Biochemist: The target is the C-terminal domain-containing uS5 small ribosomal subunit protein from Meloidogyne, and the binder is a nanobody, numbered sequentially rather than by an antibody scheme.

Target: MGLIVKKSIQRAKKRLINYFLTKTNTIPTDIKVKYKSTQIFMKPTPKGSGIKAGSVLSSFFRFLEIKDVNAKIIGSRNKTNVLKAAFLALDLLTNKKYVS

Starting binder: DVQLVESGGGLVQPGGSLRLSCAASGRPISSYASGWFRQAPGKAREFVVAILDEDTTVDAVSLEGRFTISRDNAKNTVYLQINSLRPEDTAVYYCASYQLTPPPETVDYLDKSYWGQGTLVTVSS

Folding the sequences together gives this model.
Amino acid sequence: MGLIVKKSIQRAKKRLINYFLTKTNTIPTDIKVKYKSTQIFMKPTPKGSGIKAGSVLSSFFRFLEIKDVNAKIIGSRNKTNVLKAAFLALDLLTNKKYVS
Amino acid sequence: DVQLVESGGGLVQPGGSLRLSCAASGRPISSYASGWFRQAPGKAREFVVAILDEDTTVDAVSLEGRFTISRDNAKNTVYLQINSLRPEDTAVYYCASYQLTPPPETVDYLDKSYWGQGTLVTVSS
Repeated sequence: MGLIVKKSIQRAKKRLINYFLTKTNTIPTDIKVKYKSTQIFMKPTPKGSGIKAGSVLSSFFRFLEIKDVNAKIIGSRNKTNVLKAAFLALDLLTNKKYVS
Repeated sequence: DVQLVESGGGLVQPGGSLRLSCAASGRPISSYASGWFRQAPGKAREFVVAILDEDTTVDAVSLEGRFTISRDNAKNTVYLQINSLRPEDTAVYYCASYQLTPPPETVDYLDKSYWGQGTLVTVSS
């Protein structure tokens, strides 16, 4: 049970990095993700505009090879909650299983 | 396998409200993510809203918060509340199921996404 979850997380990280390296410099659409008391707004931006976000999300987007994005956080800025919410939202929007 | 049946569509006036239902069978809806998509005539299917788990929802920002997803685990049913309806909301609305990464704590995994047949919402101008 725990090994399956850990391997799934590792696969998702690798898939997301590959997606942004090969398919697009930005995210597919504007979204708001709400996770507990944290809300994150993420907006795709034109090629070359760079990352415009706080330090936590900026580091996260660079790790995933996202080149162009605006994001802001409303509510709790707990690092773990912010990263969990952002990861789940991106996993949803970029996964062929979820988008058809 | 998961089977999804949408209901609750119909003709409504602008400014009205509608609640769509998505009755699920096969697996508990608590074990996977659920979402709503829509497709207007001649257009691509677009994302509306999803509930990923008890704590996490995702909304399309362009829809201005007029669409609210919820679920009732006991009835194994997902809902879409649509408020302040506009003519551009006219579309076939589809319920869909997904396996997230990481998955919910369950022994069952969905091997693909599942879709309902859709329910038509028509907003008269």

Where is the site?

Structural biologist: It spans the target's I31–Y35 strand, a helical face bearing L88 and L92, and the tail around Y98. The binder's CDR2 pairs with the strand, while CDR3 reaches the tail. All structures and outcomes here are computed, not measured.

Biochemist: How does V58P change predicted binding?

Structural biologist: It erodes it severely. Binder V58, in CDR2, nestles against target I31, V33, A89 and L92. Proline leaves no reliable pose, perhaps because its ring distorts the paired backbone.

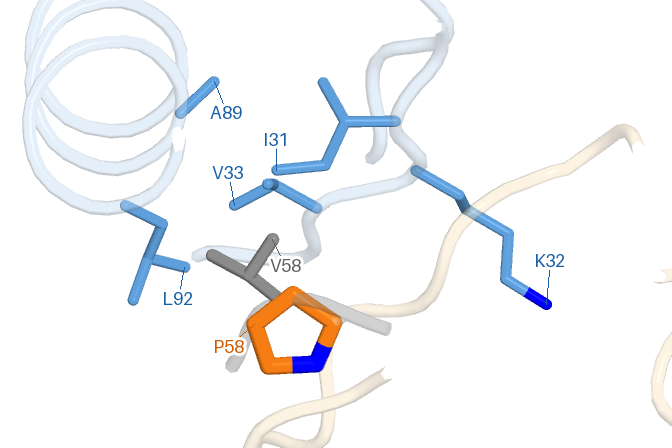
V58P beside target I31, V33, A89 and L92, with the old side chain gray, the new orange and target residues blue. Throughout, dashed lines are the polar contacts of just the one model drawn; the text counts only contacts that most of the models share.

Biochemist: Would you expect D55G to loosen the hold?

Structural biologist: Yes, the predicted hold loosens greatly. Binder D55, in CDR2, rests against target Y35 and K36 and hydrogen-bonds to K36 backbone to backbone. Glycine gives no dependable pose, possibly through lost packing and added flexibility.

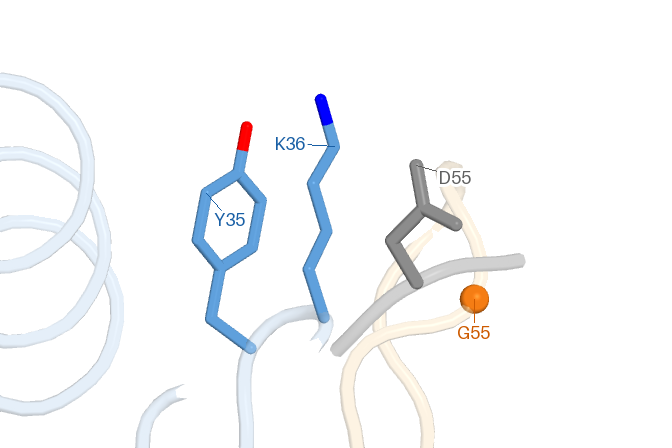
D55G laid onto the earlier pose, with target Y35 and K36.

Biochemist: Does L52V weaken binding?

Structural biologist: No, predicted binding looks about the same. The shorter CDR2 side chain loses target L88, but the pose shifts and binder A50 meets target L92, which may compensate. The starting design remains the running best.

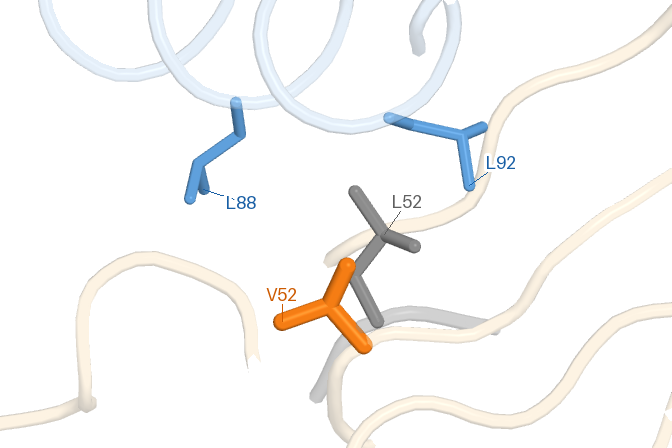
L52V with target L88 and L92.

Biochemist: Is the Y98P/Y109E version better than the running best?

Structural biologist: No, it is predicted to be far poorer. Both sit in CDR3: binder Y98 lies against the target's own Y98, while binder Y109 only grazes target I4. No convincing pose remains, and the two effects cannot be separated.

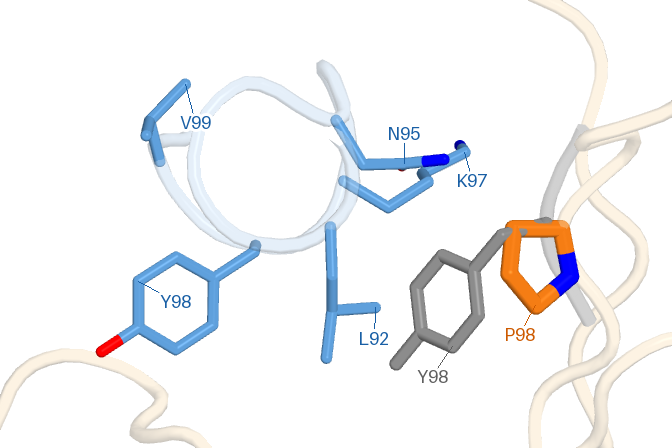
Y98P with target L92, N95, K97, Y98 and V99.

Biochemist: True or false: Y98T strengthens binding.

Structural biologist: False; predicted binding gets much weaker, with no trustworthy pose. Threonine may be too short to replace the binder tyrosine's contact with target Y98.

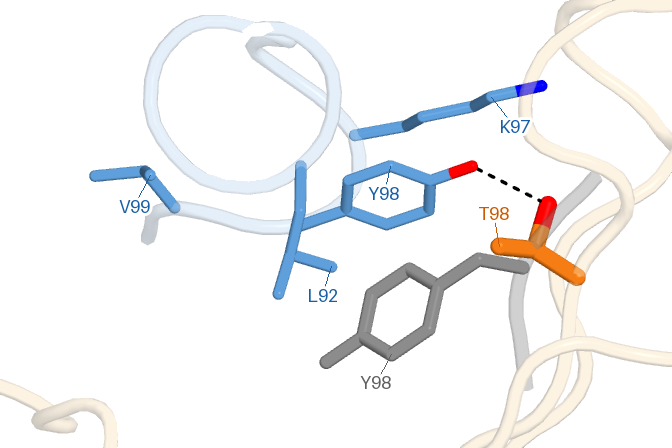
Y98T with target L92, K97, Y98 and V99.

Biochemist: What does Y98D do?

Structural biologist: It sharply erodes predicted binding, and the pose is again uncertain. A short, charged side chain is probably a poor partner for the target's Y98 ring.

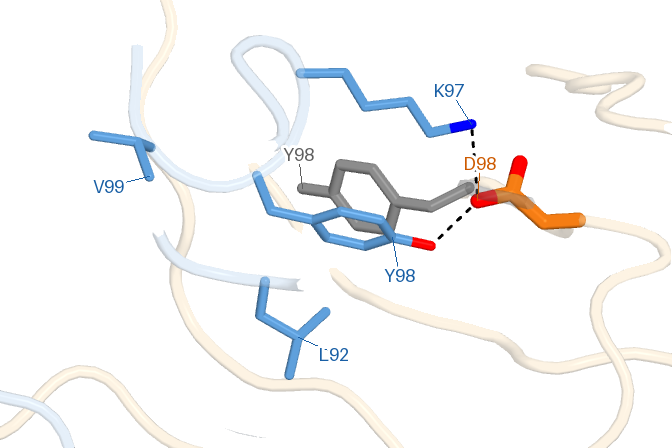
Y98D with target L92, K97, Y98 and V99.

Biochemist: Should D55P loosen the hold?

Structural biologist: Yes, greatly, in the prediction, and no reliable pose emerges. With both glycine and proline faring badly, the contact with target Y35 and K36 may need aspartate's side chain or its backbone shape.

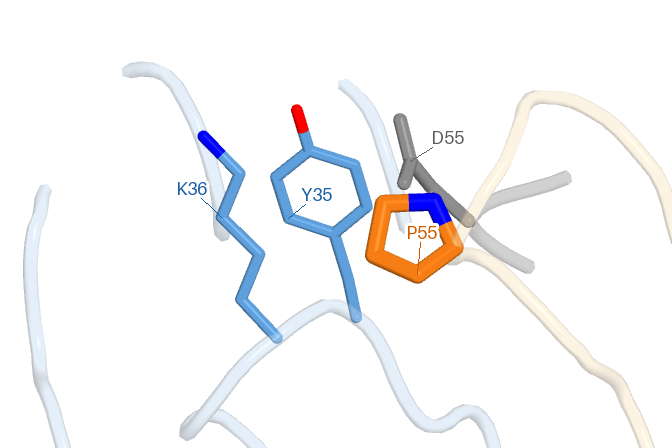
D55P with target Y35 and K36.

Biochemist: Does Y98M/E105A weaken binding?

Structural biologist: No, it greatly strengthens predicted binding and becomes the running best. Binder M98 still meets target Y98, plausibly having the reach that threonine and aspartate lack. In CDR3, E105 only brushed target M1, and alanine makes no lasting contact. The pose shifts: binder Q99 hydrogen-bonds to target K97, and binder V58 trades target A89 for L88. Neither substitution can be credited alone.

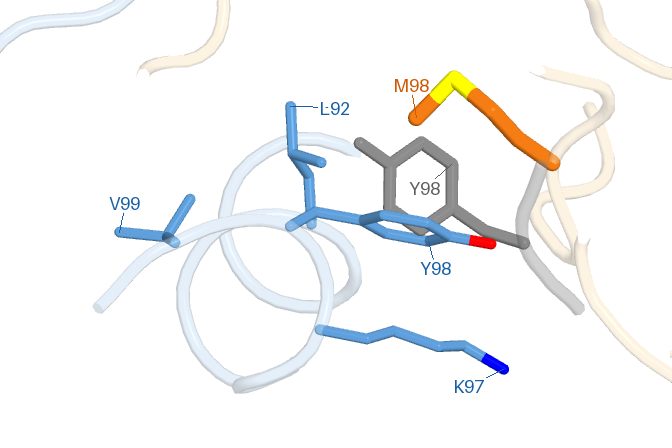
Y98M with target L92, K97, Y98 and V99.

Biochemist: Does adding V58G make a better binder?

Structural biologist: No, a far poorer one is predicted. Binder V58 was lodged against target I31, V33 and L88, whereas glycine only skims the surface, presumably leaving that hydrophobic patch unfilled. The pose shifts, and binder M98 loses target Y98.

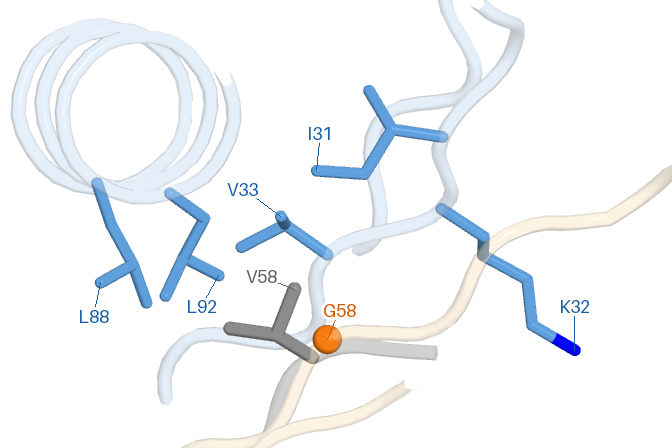
V58G with target I31, V33, L88 and L92.

Biochemist: True or false: S113V strengthens binding.

Structural biologist: True, predicted binding improves, making this the running best. In CDR3, valine gives up serine's hydrogen bond to target Y98 but keeps the packing, so a nonpolar neighbor may suit that ring. The pose shifts, and binder V58 loses target I31 and L88, but the framework gains: binder F37 meets target V99, F47 meets target L93, and R45 hydrogen-bonds to the target's Y98 backbone.

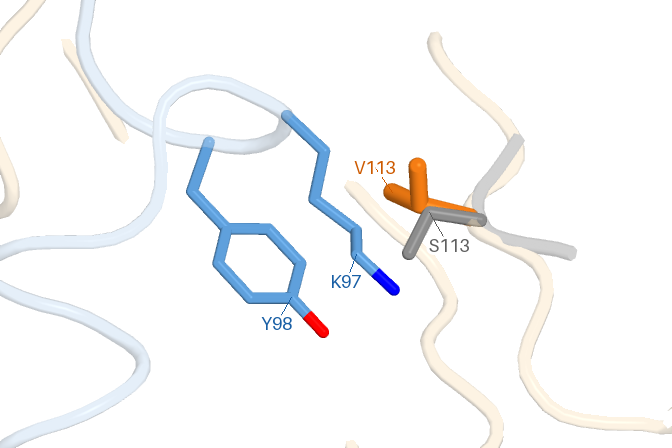
S113V with target K97 and Y98, the old binder laid onto the new pose.

Biochemist: How does D59Q/D111G change binding?

Structural biologist: It erodes predicted binding. Two salt bridges disappear: binder D59 in CDR2 with target K32, and binder D111 in CDR3 with target K97. Glutamine preserves the backbone bond to K32, so lost charge pairing is a likely cause, though either substitution could be responsible.

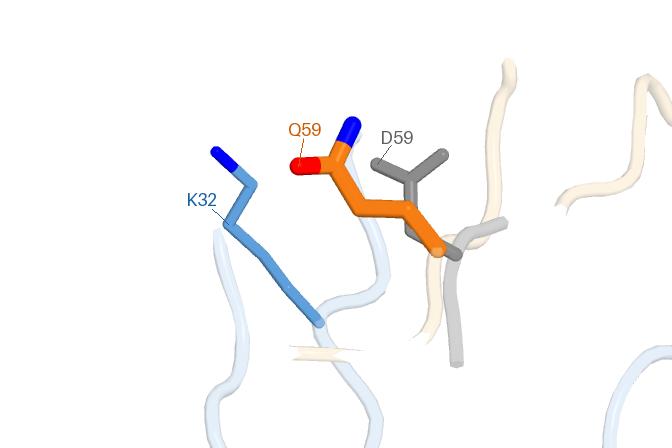
D59Q with target K32.

Biochemist: Would you expect L52V/T57I to loosen the hold?

Structural biologist: Yes, the modelled hold loosens greatly. Binder L52 now rests on target A85 and L88, and valine hardly reaches L88. Binder I57, in CDR2, keeps threonine's backbone bond to target K34. L52V was neutral earlier, but on a different design, so T57I cannot simply take the blame.

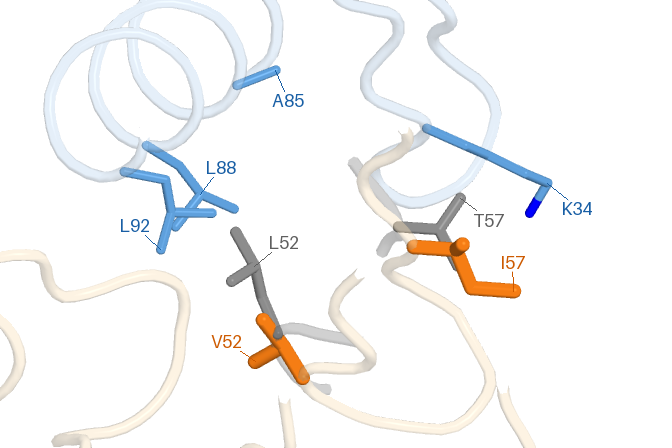
L52V/T57I with target K34, A85, L88 and L92.

Biochemist: Does V58L weaken binding?

Structural biologist: Yes, the predicted loss is large, with no dependable pose. Binder V58 sits against target V33 and A89, where leucine may be too bulky. Alongside proline and glycine, this suggests a close fit for a small, strand-favoring side chain.

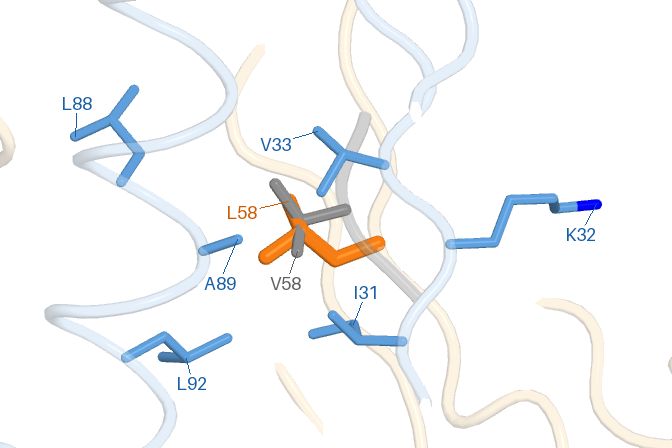
V58L with target I31, V33, L88, A89 and L92.

Biochemist: Is D59H/D108E an improvement on the running best?

Structural biologist: No, it is predicted to bind more poorly. Binder H59 keeps the backbone bond to target K32 but loses the salt bridge. In CDR3, binder E108 loses aspartate's bridge to target R11 despite having the same charge. The pose also shifts, shedding framework contacts, so the cause is not isolated.

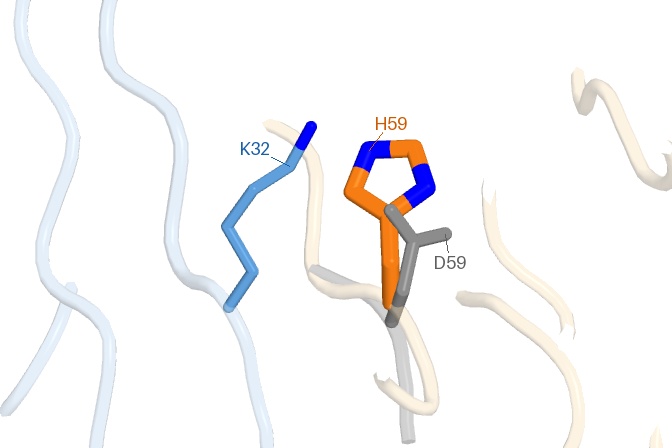
D59H with target K32.

Biochemist: True or false: V107W strengthens binding.

Structural biologist: False; predicted binding gets much weaker. Binder V107, in CDR3, has no persistent target contact, while tryptophan reaches target I9, K84 and F87. Those added contacts do not explain the loss.

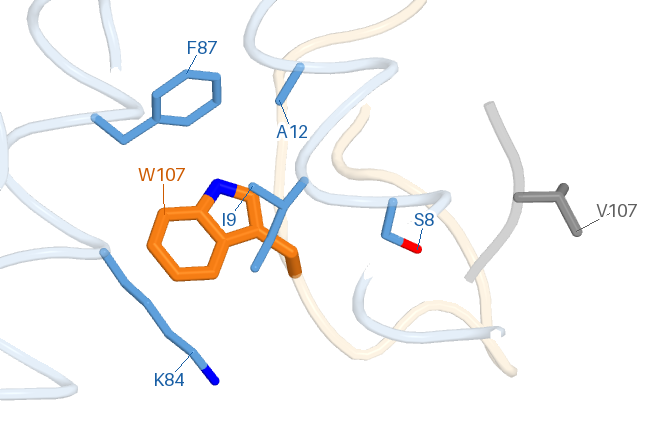
V107W with target I9, K84 and F87, the old binder laid onto the new pose.

Biochemist: What effect does T56V/M98H have?

Structural biologist: It leaves predicted binding about as it is, so the running best stands. In CDR2, binder V56 settles against target Y35, A85 and L88, where threonine made only glancing contact. Binder H98 adds hydrogen bonds to its packing against target Y98. But the pose shifts and binder F37 and R45 lose contacts with the target's tail, perhaps cancelling the gains.

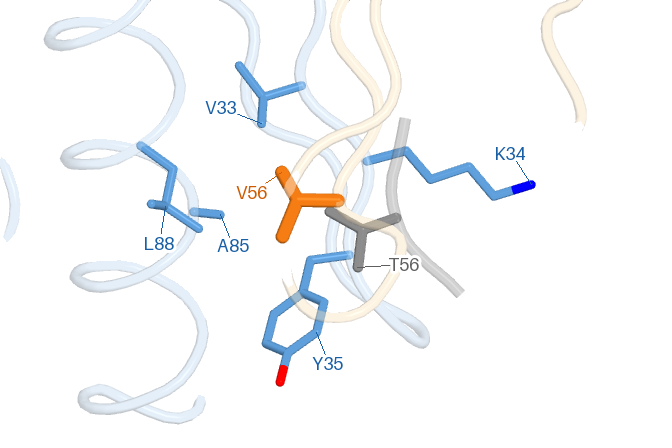
T56V with target K34, Y35, A85 and L88.

Biochemist: Would L100E/D108I loosen the hold?

Structural biologist: Yes, a far looser hold is predicted, with no credible pose. Binder L100, in CDR3, only brushes target Y98, and isoleucine cannot replace binder D108's salt bridge to target R11. The new charge or the lost one could be responsible.

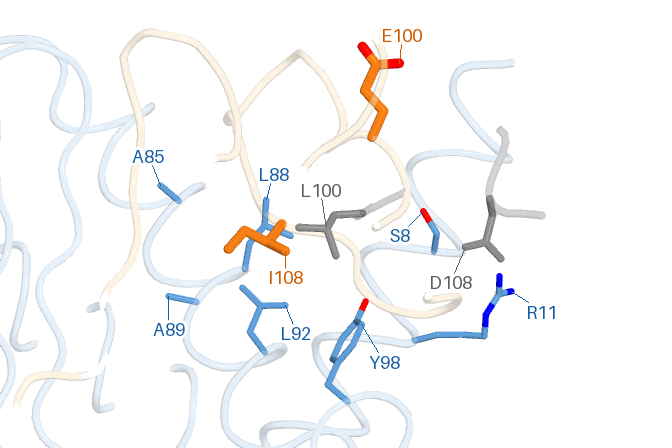
L100E/D108I laid onto the earlier pose, with target R11, L88, L92 and Y98.

Biochemist: Does V107T weaken binding?

Structural biologist: Yes, markedly, in the prediction. Neither residue contacts the target steadily, so the interface offers no explanation. Since tryptophan also fared badly, valine may help shape the binder's CDR3.

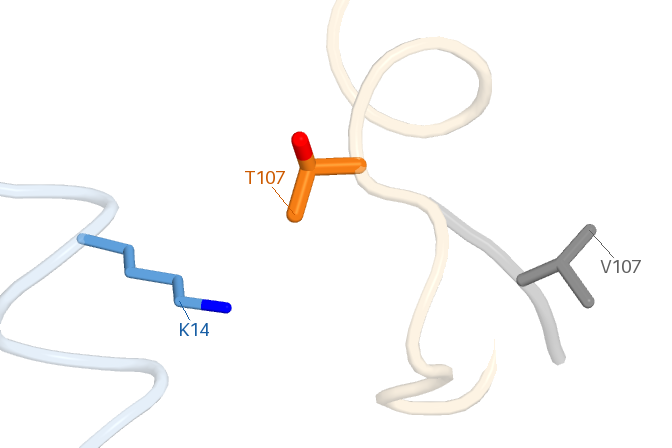
V107T with target K14, the old binder laid onto the new pose.

Biochemist: Which design is best overall?

Structural biologist: The one carrying Y98M/E105A/S113V, which has a confidently modelled interface and is predicted to bind far better than the start.

Its sequence: DVQLVESGGGLVQPGGSLRLSCAASGRPISSYASGWFRQAPGKAREFVVAILDEDTTVDAVSLEGRFTISRDNAKNTVYLQINSLRPEDTAVYYCASMQLTPPPATVDYLDKVYWGQGTLVTVSS

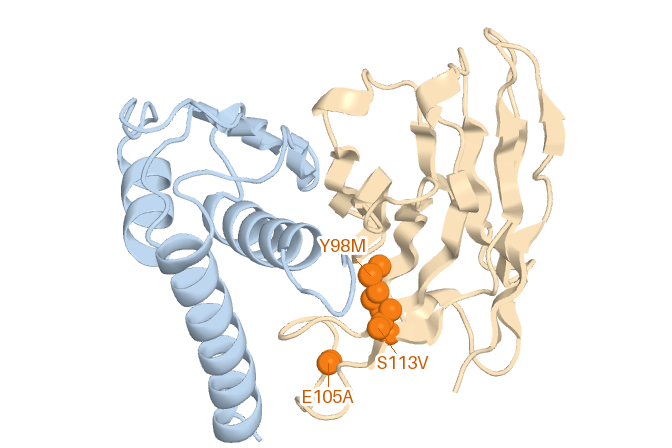
The final complex, with the target pale blue, the binder pale orange and the side chains that differ from the start as orange spheres.

Biochemist: What does this target want from a binder?

Structural biologist: The predictions favor a CDR2 whose positions 55, 57 and 59 pair backbone to backbone with target K36, K34 and K32. Valine suits binder position 58, against target V33 and A89, and leucine at 52 covers target A85 and L88.

They also favor enclosing target Y98 with binder F37, W115, a nonpolar V113 and a side chain with reach at 98, such as methionine. Binder aspartates at 59, 108 and 111 pair with target K32, R11 and K97 and look worth keeping, though each was only changed alongside another position.

They disfavor glycine or proline at binder 55 and 58, leucine at 58, threonine or aspartate at 98, and tryptophan or threonine at 107, where extra contact alone brings no predicted benefit.